# Fitting a minibinder to an acidic surface of an SMI1/KNR4 family protein

The site on this bacterial SMI1/KNR4 family protein posed a problem of mixed chemistry. Aromatic rings and small side chains, many of them on loops, lay among aspartates and glutamates, so a partner had to cover nonpolar surface while accommodating negative charge. All structures and effects on binding described here came from a predictive model, and none was measured in a laboratory.

Target sequence: MAYFENFDLTDFWDDDEYAKENYISAPPDDEMIKQIETQLGYKLPSSYIWLMKQHNGGVPHKTCYPTSVPTTWAEDHIAITGIYGIGFEKSYSLGGDTGSEFWLEEWEYPNIGVAIADTPTAGHNMIFLDYRECGPEGEPCVVQIDQENDYEITWVAKDFESFIRGLVHEDEFE

Starting 63-residue minibinder: MTKYEFFKILKEIYKSFIEEGLDLSIEEKAKKAKEIIKENDIYDNGFDEADIATMFRNFKRKQ

The binder met the target through helix 1, helix 3 and the loop preceding helix 3. Each candidate was made from, and compared with, the best design so far, called the incumbent.

## The binder's loop and flanking helices

The F47L variant showed poorer predicted binding. The binder's Phe47 had rested against target Thr121 and His124, whereas leucine reached only His124. The smaller side chain apparently could not span both.

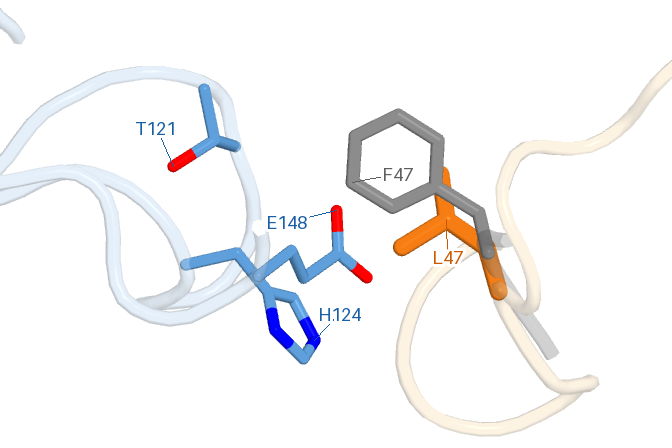
F47L near target Thr121, His124 and Glu148, with the old side chain gray, the new one orange and target residues blue. Dashes in these pictures mark polar contacts in a single prediction; the description keeps to bonds found in a majority of the models.

Following K11E+M55G, the target was predicted to be bound far worse than by the incumbent. Helix 1 lost the salt bridge from Lys11 to target Glu170, and helix 3 lost the packing of Met55 against target Thr121. The binder's Tyr4 also let go of Glu170, and its Phe7 of target Pro120. The damage could not be apportioned between the changes.

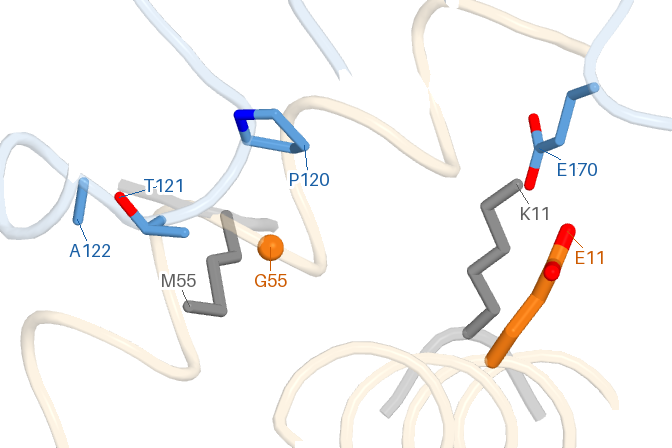
K11E+M55G with target Pro120, Thr121, Ala122 and Glu170.

With N45M in place, predicted binding rose, and this candidate became the incumbent. Both asparagine and methionine at this loop position only grazed target Glu148, and binder Met55 lost its contact with target Thr121, so the contacts did not explain the gain.

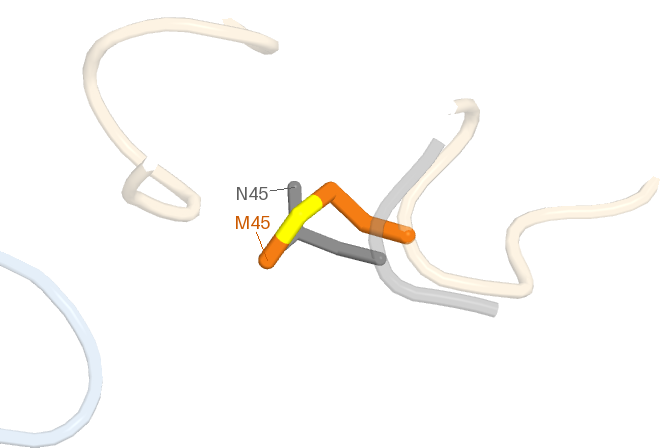
N45M, with no target residue close enough to draw.

## Around target Trp73 and Asp146

Per the model, K3M lowered affinity for the target. In the incumbent, Lys3 of helix 1 formed a hydrogen bond with target Asn125 and a salt bridge with Asp146. Methionine gave up both, although it kept the contacts with target Trp73, added a backbone hydrogen bond to Thr72, and lay against Thr72, Thr121 and Glu148. Broader packing seemed a poor trade for a well-placed positive charge.

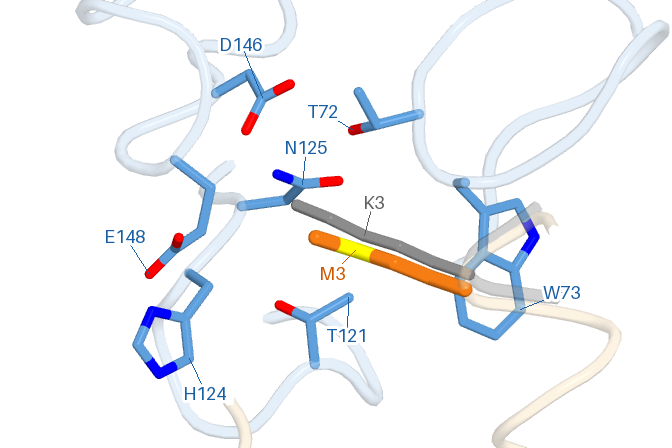
K3M among target Thr72, Trp73, Thr121, Asn125, Asp146 and Glu148.

According to the structural model, K3M+D51E greatly decreased binding. Met3 made the same trade as before. On helix 3, Glu51 kept the aspartate's contact with target Ala122 and hydrogen bond to His124, and also packed against that histidine. The larger loss than with K3M alone suggested that the longer acid carried a cost, though its contacts revealed none.

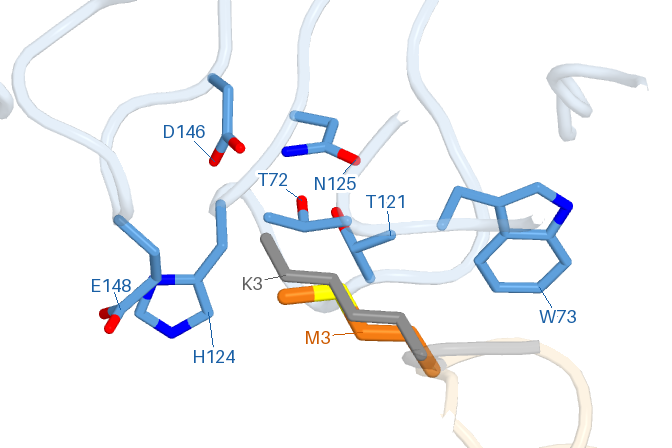
The K3M change of this pair, with target Thr72, Trp73, Asn125 and Asp146.

The K3E+F7Q variant showed far poorer computed binding. Glu3 still hydrogen-bonded to target Asn125 but could not form a salt bridge with Asp146. Binder Phe7 had lain against target Trp73 and Pro120; glutamine kept the Trp73 contact but exchanged packing on the proline for a hydrogen bond to its backbone. The reversed charge, the missing ring or both could have been responsible.

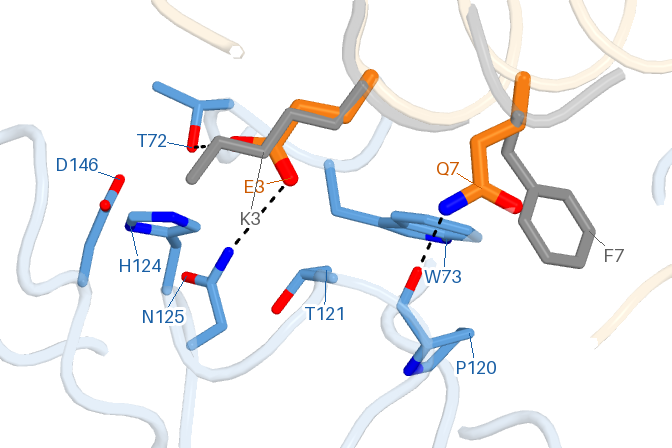
K3E+F7Q with target Thr72, Trp73, Pro120, Asn125 and Asp146.

## Near target Glu148, Glu170 and Tyr18

Following M45F, the target was expected to be bound worse than by the incumbent. Like methionine, the ring merely brushed target Glu148, while binder Met55 regained target Thr121. Neither observation accounted for the decline.

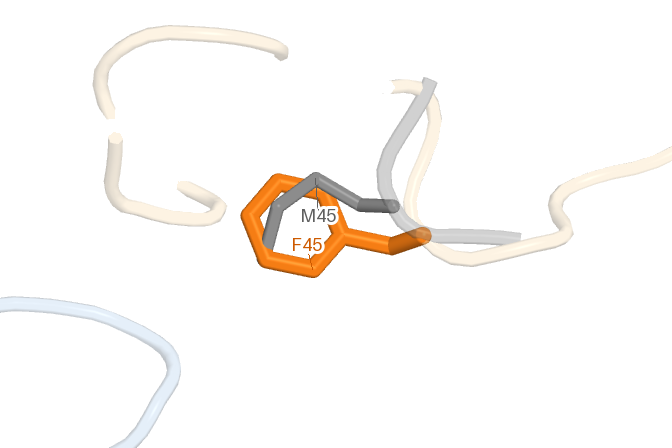
M45F, with no target residue near enough to show.

With Y4F in place, modelled binding fell. Tyr4 of helix 1 had nestled against target Trp73, Ala74, His77 and Glu170, hydrogen-bonding to the glutamate. Phenylalanine kept that packing and the backbone bond to Trp73, and even reached target Phe173, but had no hydroxyl to offer Glu170. That missing bond was the likely cost.

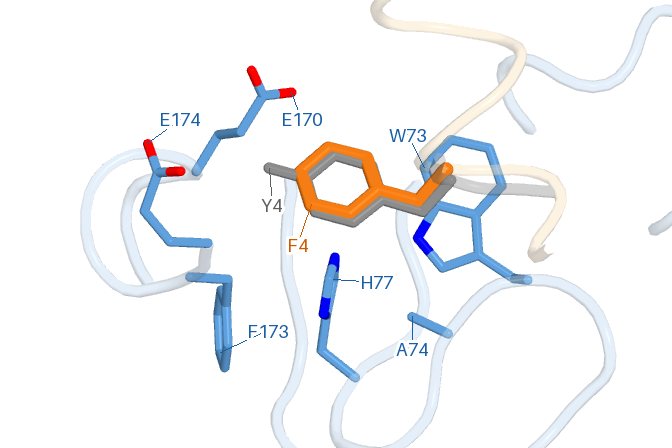
Y4F with target Trp73, Ala74, His77, Glu170 and Phe173.

Per the model, N58H probably lowered affinity by a large margin. Asn58 of helix 3 had made only glancing contact with target Tyr18 and Thr81. The histidine candidate could not be placed reliably on the target, leaving no trustworthy contacts to interpret.

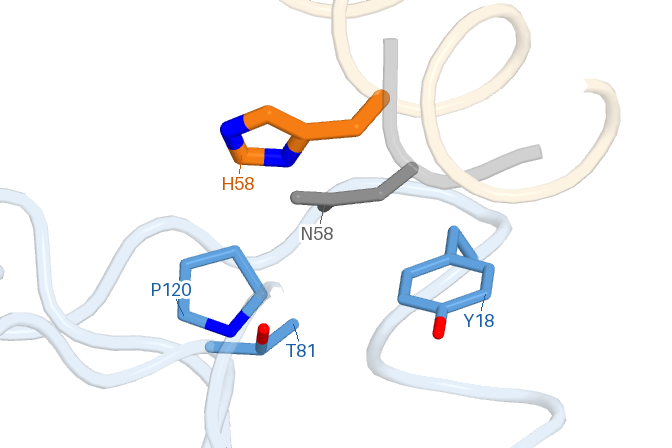
N58H with target Tyr18, Thr81 and Pro120.

## The target loop from Thr121 to His124

According to the structural model, F47Q decreased binding. Glutamine gave up the ring's contacts with target Thr121 and His124 and hydrogen-bonded to Glu148 instead. As with leucine, reduced cover of this patch was a plausible cause.

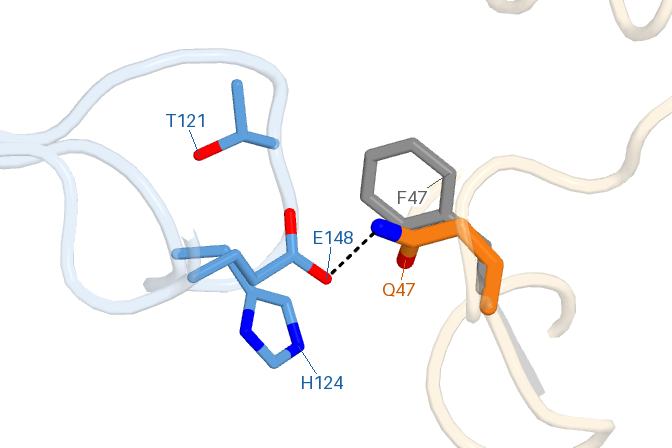
F47Q with target Thr121, His124 and Glu148.

The F47D variant showed far poorer predicted binding. Aspartate lost the same packing and set a negative charge beside target Glu148, while binder Lys3 lost its links to target Asn125 and Asp146. Repulsion on top of lost packing may have made this the most damaging replacement for Phe47.

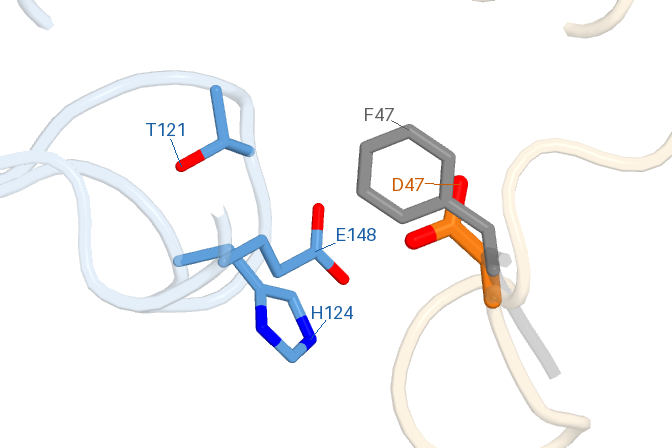
F47D with target Thr121, His124 and Glu148.

Following D51N, the target was predicted to be bound less well than by the incumbent. Asparagine retained the contact with target Ala122 and the hydrogen bond to His124, adding packing against the latter, so no lost contact explained the result. Together with the glutamate candidate, it hinted that both charge and length mattered at binder position 51.

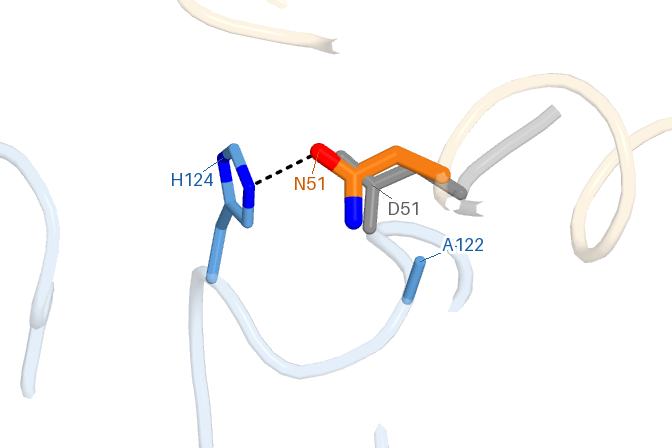
D51N with target Ala122 and His124.

## Target Pro120, Tyr18 and the edge of the site

With F7Y+K62Y in place, computed binding rose, and both changes joined N45M in the incumbent. Tyr7 preserved the ring's packing against target Trp73 and Pro120. On helix 3, Tyr62 surrendered the lysine's salt bridge to target Asp14 and found no lasting partner. The contacts left the gain unexplained, and neither change could be credited alone.

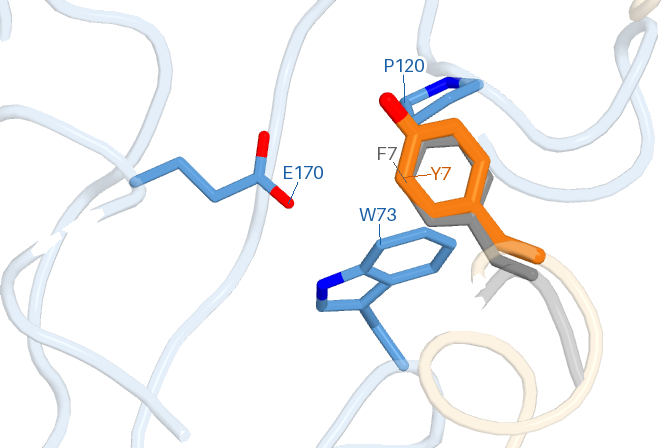
The F7Y change of this pair, with target Trp73, Pro120 and Glu170.

Per the model, N58Y boosted affinity, and it was carried forward. In the incumbent, Asn58 leaned on target Tyr18 alone, whereas tyrosine also reached Thr81. Elsewhere, binder Tyr7 took over the hydrogen bond to target Glu170 from binder Tyr4, which gained contact with target Phe173. The wider packing plausibly helped, although the histidine result, in an earlier background, cautioned that not every ring would serve.

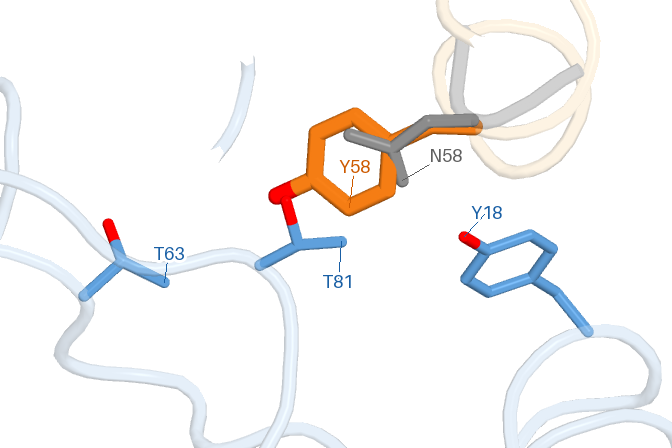
N58Y with target Tyr18, Thr63 and Thr81.

According to the structural model, M55Q decreased binding. The binder's Met55 by then lay against target Pro120 and Thr121, but glutamine scarcely reached the proline. Binder Lys3 also lost its bonds to target Asn125 and Asp146. A polar amide seemed less suited to this patch than a nonpolar side chain of similar length.

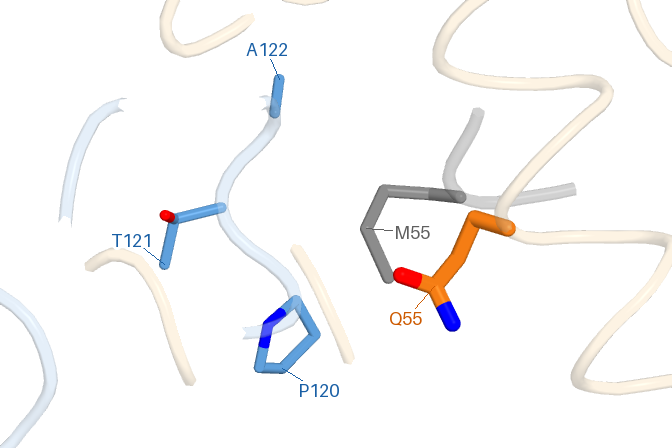
M55Q with target Pro120, Thr121 and Ala122.

The M45F variant, remade from the newer incumbent, showed far poorer predicted binding. Met45 had only skimmed target Glu148, and with phenylalanine the model found no dependable arrangement of the complex. The direction matched the earlier attempt, but the cause remained unclear.

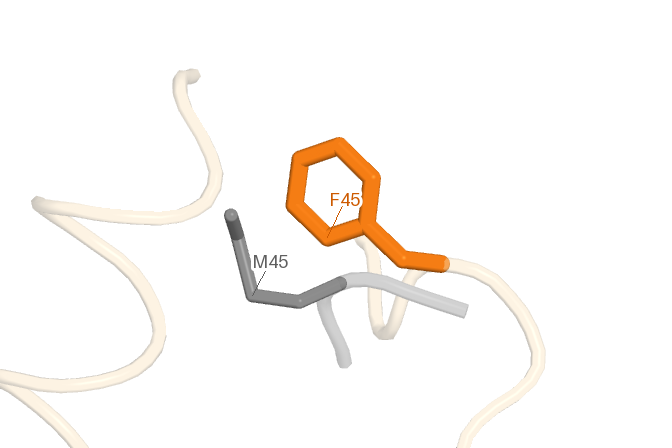
M45F in the newer background, with no target residue within drawing range.

## The interface as a whole

The best design carried F7Y+N45M+N58Y+K62Y. It was predicted to bind far better than the starting design, and its interface was modelled with confidence.

Final sequence: MTKYEFYKILKEIYKSFIEEGLDLSIEEKAKKAKEIIKENDIYDMGFDEADIATMFRYFKRYQ

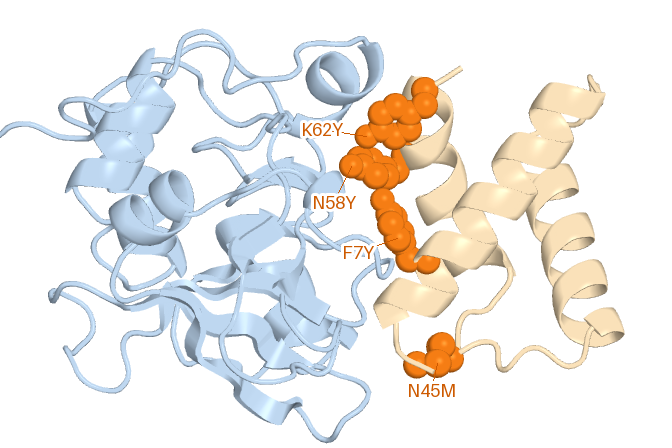
The final complex, with the target pale blue, the binder pale orange and side chains that differ from the start as orange spheres.

On binder helix 1, the predictions favored lysine at position 3, paired with target Asn125 and Asp146, and aromatic rings at positions 4 and 7 against target Trp73, with a tyrosine hydroxyl available to Glu170. Binder Lys11 also paired with Glu170, though its contribution was never isolated.

In the binder's loop and helix 3, they favored phenylalanine at 47 and methionine at 55 over the target's Pro120 and Thr121 patch, aspartate at 51 beside target His124, and tyrosine at 58 across target Tyr18 and Thr81. Methionine was preferred at 45 for no visible reason. Binder Arg61, never varied, formed salt bridges with target Asp14 and Asp16.

The predictions argued against an acid at binder position 47, phenylalanine at 45, histidine at 58, removing the charge at 3, and replacing nonpolar packing with polar side chains. Extra contacts alone did not ensure better predicted binding, particularly when they displaced a bond to one of the target's acids.